# A nanobody against a Streptomyces I36 protein

How does a binder grip a surface that is part greasy and part polar? This site, on a peptidase inhibitor family I36 protein from Streptomyces, mixed aromatic side chains and scattered charges with serines and exposed backbone. Covering nonpolar groups usually pays, but a polar group stripped of water needs a new partner.

Target sequence: MRVQLATLGSAAALVLALGTASAQPASAAPAAGWDRCPNGYFCIFDGVDGNGTIAWFRSGSPDLRGQSMDNRTSSYWNRNGDQWALYDGYNYGSGCFTVHSGARANLPSRFPSLDNVFSSLQKGGCG

Starting nanobody: QVQLQESGGGLVQPGGSLRLSCAASGTIFSRSFLGWYRQAPGKERELVASIGFKGKPYYAESVEGRFTISRDNVKNTLYLQMNSLKPEDTAMYYCRDESRESWGQGTQVTVSS

Structure prediction before any mutation:
């Protein structure tokens, strides 16, 4: 299980008092959605809203099976400074979809025919 | 530059059919993901149908079974075959290159009631 513990850094003693933890956060939610995407990276997720399995990239992947994300992308967030291209074929083949820097979306609602279809991706747009 | 031009709209009776076309100049469709959207007066633009490069289509529930999206990658043309038209299908229809976020100018479809 990969759980982001970024919240621990600010645990001043006071957070302790709040151990309203007793309020057991409706059972600790899984790792936070979008914020798991590191600054400077292009991120893909197999769930919507940045949830589920994540993979992130600085240059790309010719074959998303290498990240266990082939045909599994359901959301993305481009925190990299460049545009990126997503392809529904391996090795940057077949169809191409450009994601501009800063763009973030859920595929099932925004681009439903693109949900779970991508097999490779790389920095640079579709040309 | 990418330019998209819709055609094939017009006035039709309920139950009739129309075939919309969207032609692209340049090489815009060679690897693009494509969609048809529509906007009725006073409503927001909504997705009607979309198609991936490998040809897998998606349809809005309101048109499934009546509309068929297709693409011809040699002619750089996107199509929407609209059958069993209803008055609620009246709208301006737009094609969109999803890969480049480009819109066409629109073609009016009016289903007389």
């Amino acid at each position: 299980m990969r759980v982001q513990l970024a919240t621990l850094g600010s645990a001043a003693a006071l957070v302790l008092a709040l151990g309203t933890a007793s309020a057991q956060p409706a059972s600790a939610a899984p790792a936070a959605g979008w914020d798991r995407c590191p600054n400077g990276y292009f991120c893909i997720f197999d769930g919507v809203d940045g949830n589920g399995t994540i993979a992130w990239f600085r240059s790309g992947s010719p074959d998303l099976r290498g990240q266990s994300m082939d045909n599994r992308t359901s959301s993305y967030w481009n925190r990299n400074g460049d545009q990126w291209a997503l392809y529904d074929g391996y090795n940057y083949g077949s169809g191409c979809f450009t994601v501009h820097s800063g763009a973030r979306a859920n595929l099932p609602s925004r681009f439903p025919s693109l949900d779970n279809v991508f097999s490779s991706l790389q920095k640079g747009g579709c040309g | 530059q990418v330019q998209l031009q819709e055609s094939g709209g017009g006035l039709v009776q309920p139950g009739g059919s129309l075939r919309l076309s969207c032609a692209a100049s340049g090489t815009i469709f060679s690897r693009s993901f494509l969609g048809w959207y529509r906007q009725a007066p006073g409503k927001e633009r909504e997705l009607v149908a979309s198609i991936g490069f490998k040809g897998k289509p998606y349809y809005a529930e309101s048109v499934e079974g009546r509309f068929t999206i297709s693409r011809d990658n040699v002619k750089n043309t996107l199509y929407l075959q609209m059958n069993s038209l209803k008055p609620e299908d009246t709208a301006m229809y737009y094609c969109r290159d999803e890969s480049r976020e480009s819109w066409g100018q629109g073609t009016q479809v009016t289903v007389s009631s």

Residues were numbered sequentially along each chain, not by an antibody scheme. Every structure and every effect on binding came from computation, not measurement.

At the start, the nanobody's F33 lay across the target's D88, G95, C96, F97, L114 and F118, while its R31 and S99 hydrogen-bonded to target backbone. CDR2 reached the target's D88, S94, G95, P112 and S113. This design was the first running best, and substitutions were always made on the running best of the moment.

## S99→F

In CDR3, S99 hydrogen-bonded to the backbone of target C96 and paired backbone to backbone with target T98. Phenylalanine here was predicted to be very harmful, and the model could not place the nanobody with confidence. Losing a hydroxyl while forcing a ring against the target's strand probably spoiled the pairing.

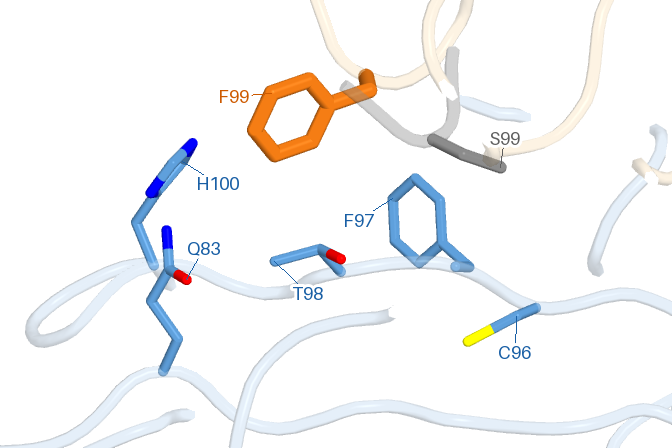
S99→F near target C96, F97 and T98, with the old side chain gray, the new one orange and target residues blue. In every panel, a dashed line is a polar contact in that particular model; some don't hold up in repeat predictions, and the text doesn't count them.

## G55→S and E101→G

Neither G55 in CDR2 nor E101 in CDR3 had a steady contact with the target. Substituted together, they gave a design that far outperformed the start in silico and became the running best. S55 hydrogen-bonded to the backbone of target S113, while G101 made no lasting contact. The nanobody's K54 now also bonded to target N71, V117 and S119. CDR2 may have become better seated, but neither substitution could be credited alone.

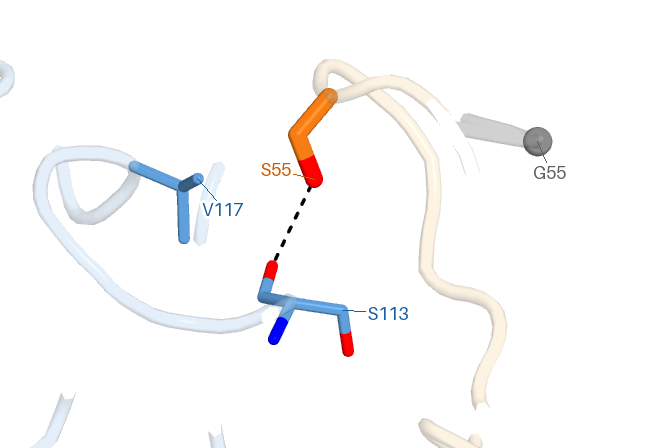
G55→S near target S113 and V117, with the old binder laid onto the new pose.

## F53→Y

F53 in CDR2 rested on target D88 and G95. With tyrosine, the nanobody was much less likely to bind than the running best, by the model. The ring moved to target S94, and neighboring K54 lost its bonds to target N71, V117 and S119. Accommodating the extra hydroxyl apparently shifted the loop.

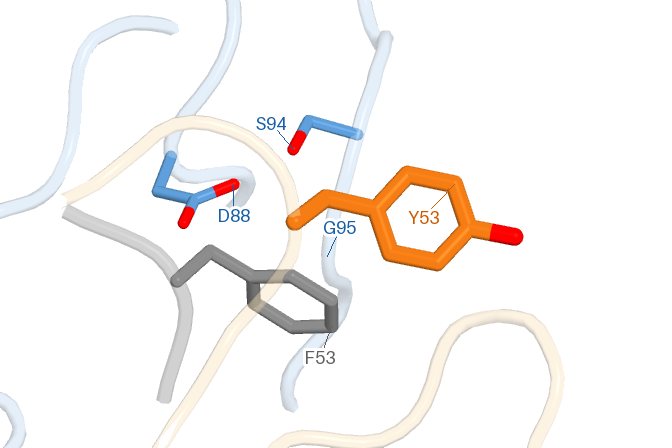
F53→Y beside target D88, S94 and G95.

## S50→L

S50 in CDR2 formed a hydrogen bond with target S113. Leucine was predicted to destabilize the complex severely. It packed against target F111 and S113, and the nanobody's E98 reached target F97, but F53 left target D88 and K54 lost its bonds to target N71 and V117. The added bulk probably displaced CDR2, costing more than the new packing repaid.

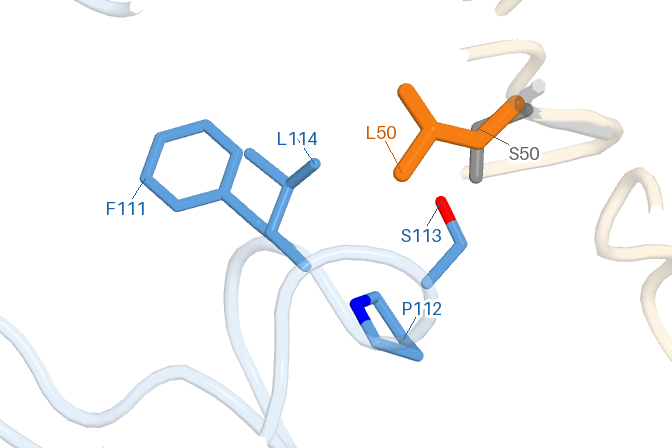
S50→L beside target F111, P112, S113 and L114.

## Y58→L

The ring of Y58, in CDR2, lay against target P112. The leucine design underperformed the running best in silico. L58 touched target S113 instead, and the nanobody's R96 gained contacts with target R110 and F111, but S50 lost its bond to target S113, and K54 those to target N71 and V117. Aromatic faces suit proline rings, and that pairing may have kept CDR2 aligned.

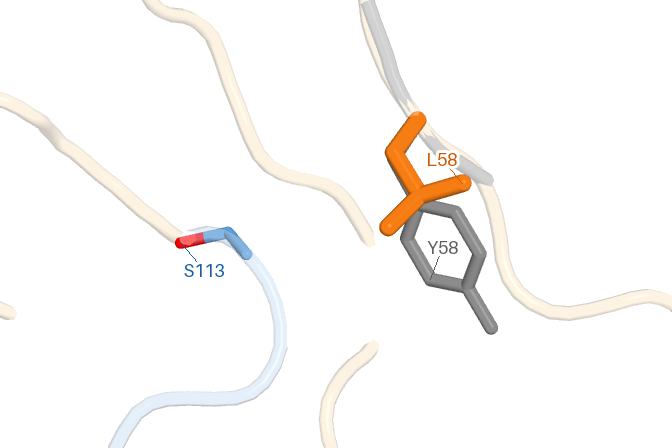
Y58→L near target S113, with the old binder laid onto the new pose.

## S99→V

Valine replaced the serine that bonded to target C96 and T98. The substitution was predicted to be highly harmful, and no reliable pose emerged. Valine is far smaller than phenylalanine, so the missing hydroxyl looked important, although its branching could also have crowded the strand.

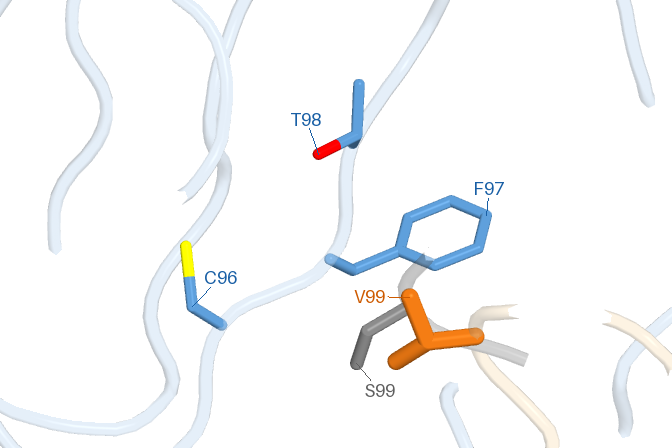
S99→V beside target C96, F97 and T98.

## F53→L

Leucine took the place of the ring covering target D88 and G95. By the model, this design was less likely to bind than the running best. L53 touched target S94 and G95 but not D88, and K54 again lost its bonds to target N71, V117 and S119. Together with tyrosine, this suggested that phenylalanine's particular shape helped position the neighboring lysine.

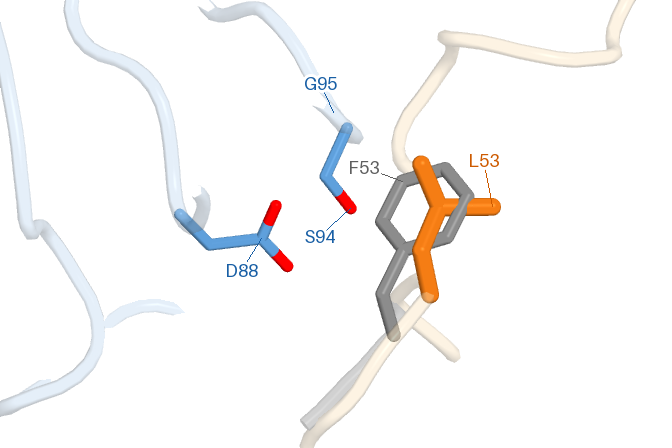
F53→L beside target D88, S94 and G95.

## K54→S

K54 hydrogen-bonded to target N71 and S119 and to the backbone of target D88 and V117, also packing against the latter pair. Shortening it to serine was predicted to destabilize the complex greatly. S54 bonded only to target D88, and F53 slipped off that residue. Serine presumably lacked the reach to bridge the acceptors that lysine's ammonium group served.

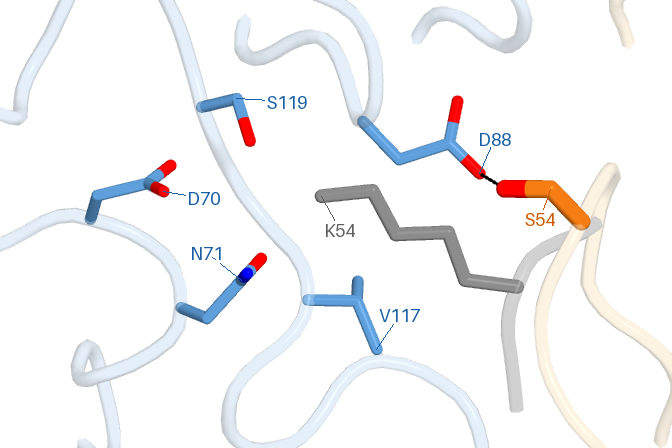
K54→S among target N71, D88, V117 and S119.

## S55→T

S55 donated a hydrogen bond to the backbone of target S113. Threonine was predicted to be harmless, roughly matching the running best, which kept its serine. T55 only grazed target S113 and V117, so the hydrogen bond seemed dispensable, at least with another small polar residue in place.

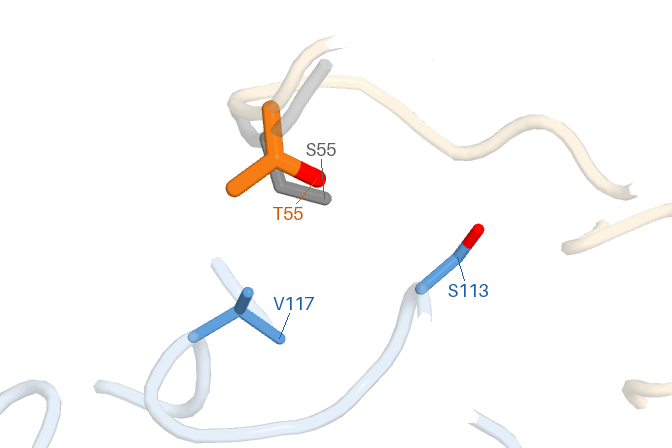
S55→T beside target S113 and V117.

## G52→E

G52 in CDR2 had no persistent contact with the target. With glutamate there, the design fell far short of the running best in silico. E52 pressed on target S113 without gaining a hydrogen bond or salt bridge. A long, charged side chain was probably costly in so confined a space.

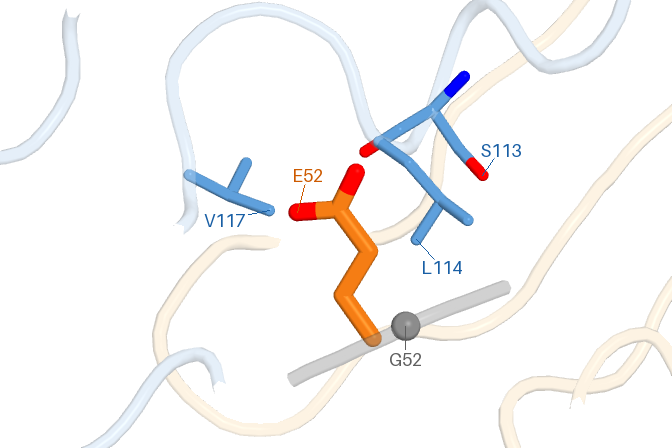
G52→E near target S113, L114 and V117.

## E98→M

E98 in CDR3 leaned on target F111. Methionine was predicted to be harmful relative to the running best. Although greasier, it merely brushed target F97, F111 and S113. Looser packing may have contributed, as may the loss of negative charge near the nanobody's R96 and the target's R110, which lay close together.

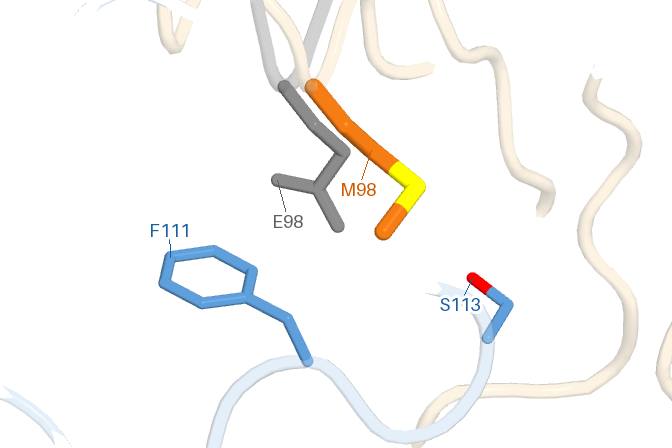
E98→M beside target F111 and S113.

## I28→F

I28 in CDR1 made no steady contact with the target. Phenylalanine was predicted to be helpful, and this design became the running best. F28 reached target G127 at the chain's end, although the nanobody's R31 lost its packing on target Y87. The larger ring probably covered surface that isoleucine had left exposed.

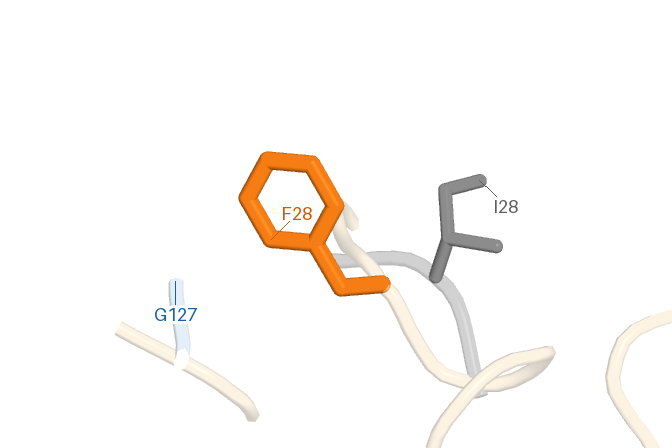
I28→F beside target G127.

## S99→M

Flexible, unbranched methionine replaced the serine bonded to target C96 and T98. By the model, the design was far less likely to bind than the running best, and its placement was uncertain. Aromatic, branched and flexible side chains had now fared alike, pointing to a need for serine's hydroxyl, its smallness, or both.

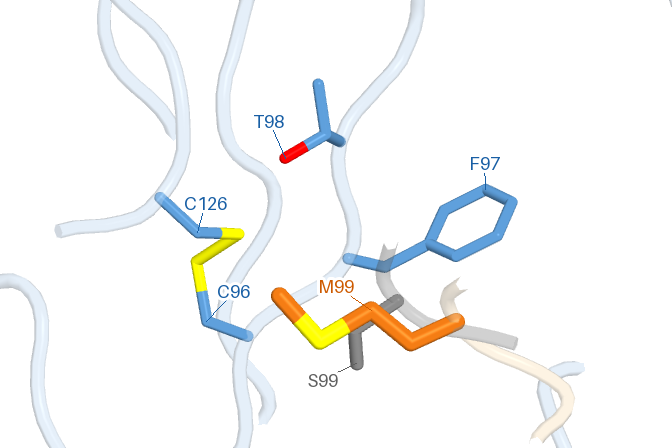
S99→M near target C96, F97, T98 and C126.

## S55→L

The serine bonded to the backbone of target S113 became leucine. This was predicted to destabilize the complex strongly. L55 found no steady partner, F53 traded target D88 for S94, and K54 lost its bonds to target N71 and V117. Since threonine had been tolerated, leucine's size or greasiness was a likelier cause than the lost serine bond.

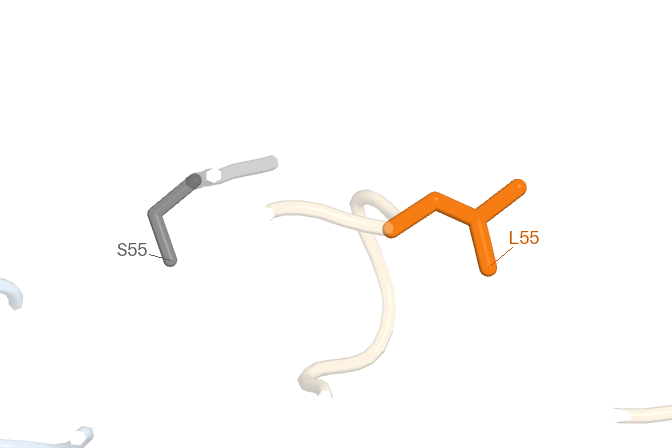
S55→L, with the old binder laid onto the new pose and no target residue close enough to draw.

## R31→G

R31 in CDR1 hydrogen-bonded to the backbone of target Y92 and S94, and its own backbone paired with target C96. The glycine design underperformed the running best badly in silico, with no dependable binding arrangement. Glycine removed the donors suited to those exposed carbonyls and may also have loosened CDR1.

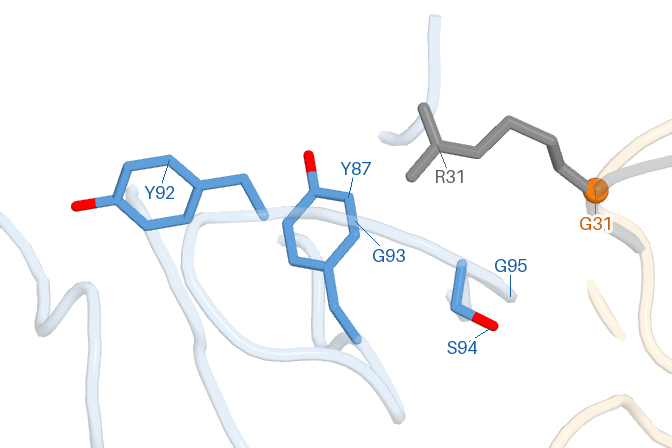
R31→G near target Y87, Y92, G93, S94 and G95.

## F33→I and E98→M

F33 in CDR1 spanned target D88, G95, C96, F97, L114 and F118, while E98 touched target F111. The paired substitutions were predicted to be very harmful. I33 retained only target G95, C96 and L114, and M98 skimmed target F97 and S113. The nanobody's Y58 gained packing on target S113, while K54 lost packing on target V117. E98→M alone had cost less on an earlier running best, suggesting that isoleucine added to the damage by underfilling the patch.

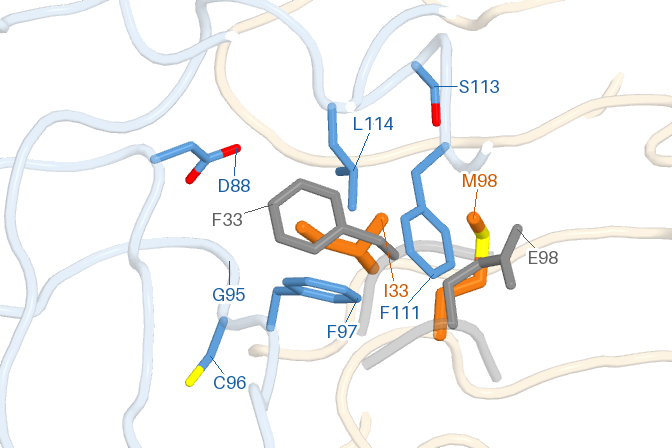
F33→I and E98→M among target D88, G95, C96, F97, F111, S113 and L114.

## G52→A

In the running best, G52 now just brushed target S113. Alanine was predicted to stabilize the complex, and this design became the running best. A52 lightly touched target S113 and L114, contacts too faint to explain much. A methyl group may have filled a gap too tight for glutamate, or stiffened the loop.

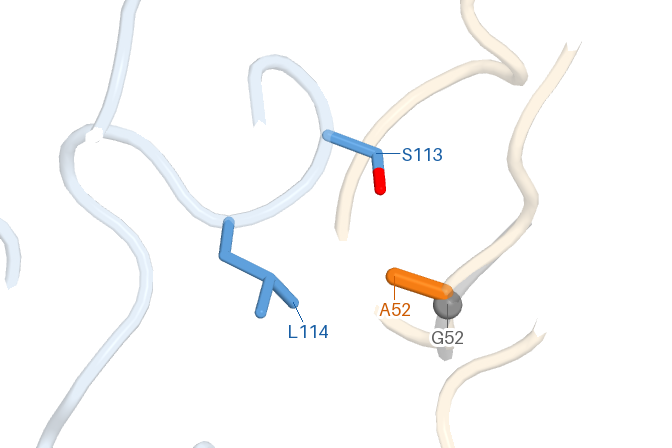
G52→A beside target S113 and L114.

## K54→H and E98→I

K54 bonded to target N71, D88, V117 and S119, and E98 rested on target F111. With both substitutions, the nanobody was less likely to bind than the running best, by the model. H54 packed on target D88 and bonded to target S94, while I98 packed on target F97 and F111. The loss of lysine's network was a plausible cause, but the two effects could not be separated.

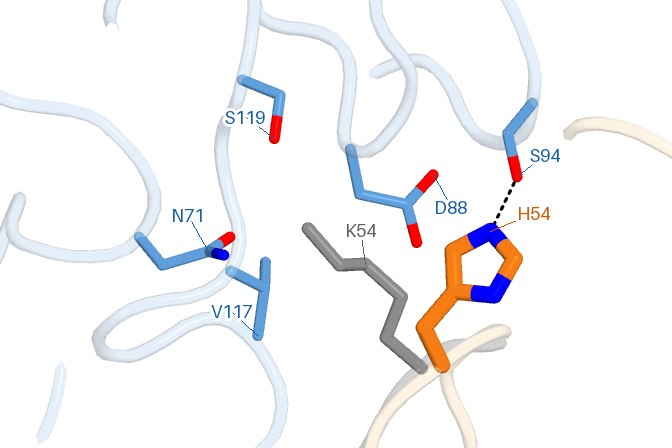
K54→H among target N71, D88, S94, V117 and S119.

## F28→T and F33→R

F28 by now lay against target C96 and C126, and F33 covered the patch around target F97, L114 and F118. Replacing both rings was predicted to destabilize the complex drastically, leaving no trustworthy pose. Arginine would have brought charge into a largely nonpolar patch, and threonine would have covered less surface. Either or both could have been responsible.

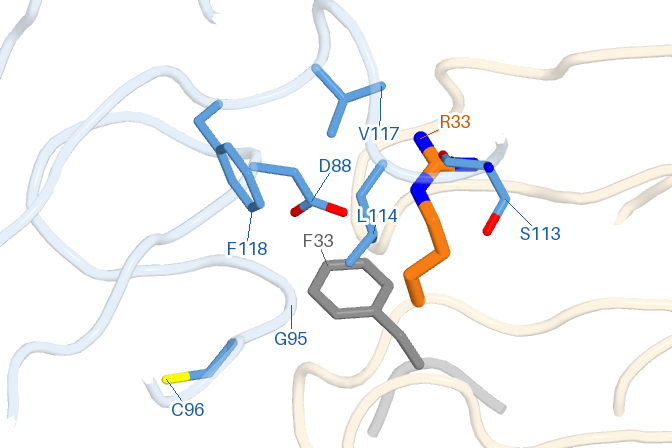
F33→R near target D88, G95, C96, L114 and F118.

## What this target wants from a binder

The best design overall carried I28→F, G52→A, G55→S and E101→G. It far outperformed the start in silico, with a confidently modelled interface.

Its sequence: QVQLQESGGGLVQPGGSLRLSCAASGTFFSRSFLGWYRQAPGKERELVASIAFKSKPYYAESVEGRFTISRDNVKNTLYLQMNSLKPEDTAMYYCRDESRGSWGQGTQVTVSS

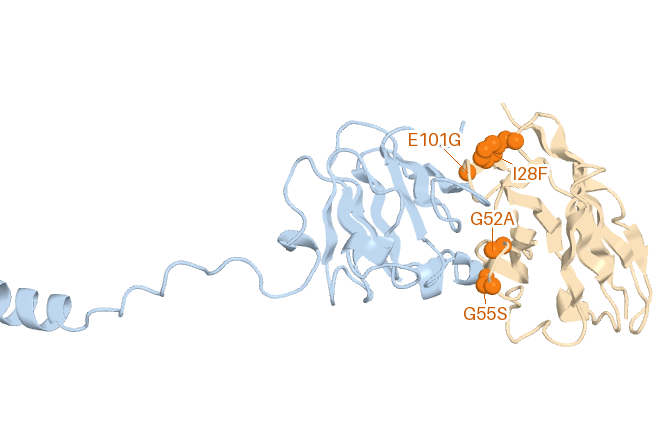
The whole final complex, with the target pale blue, the binder pale orange and side chains that differ from the start as orange spheres.

The predictions favored a binder that satisfied the target's exposed backbone. That meant arginine at 31 for target Y92 and S94, serine at 99 for target C96 and T98, and lysine at 54 bridging target N71, D88, V117 and S119. Serine at 50 supplied a partner for target S113.

They also favored aromatic rings at particular places: the binder's F33 over target F97, L114 and F118, F53 over target D88 and G95, Y58 on target P112, and F28 by target C96 and C126. Binder position 52 did best with alanine, 55 with serine or threonine, and 98 with glutamate.

The predictions argued against larger nonpolar side chains at binder positions 50, 55 and 99, glutamate at 52, tyrosine or leucine at 53, and shortening R31 or K54. Above all, they favored keeping CDR2 seated, since a new local contact often came at the expense of the hydrogen bonds made by the binder's K54.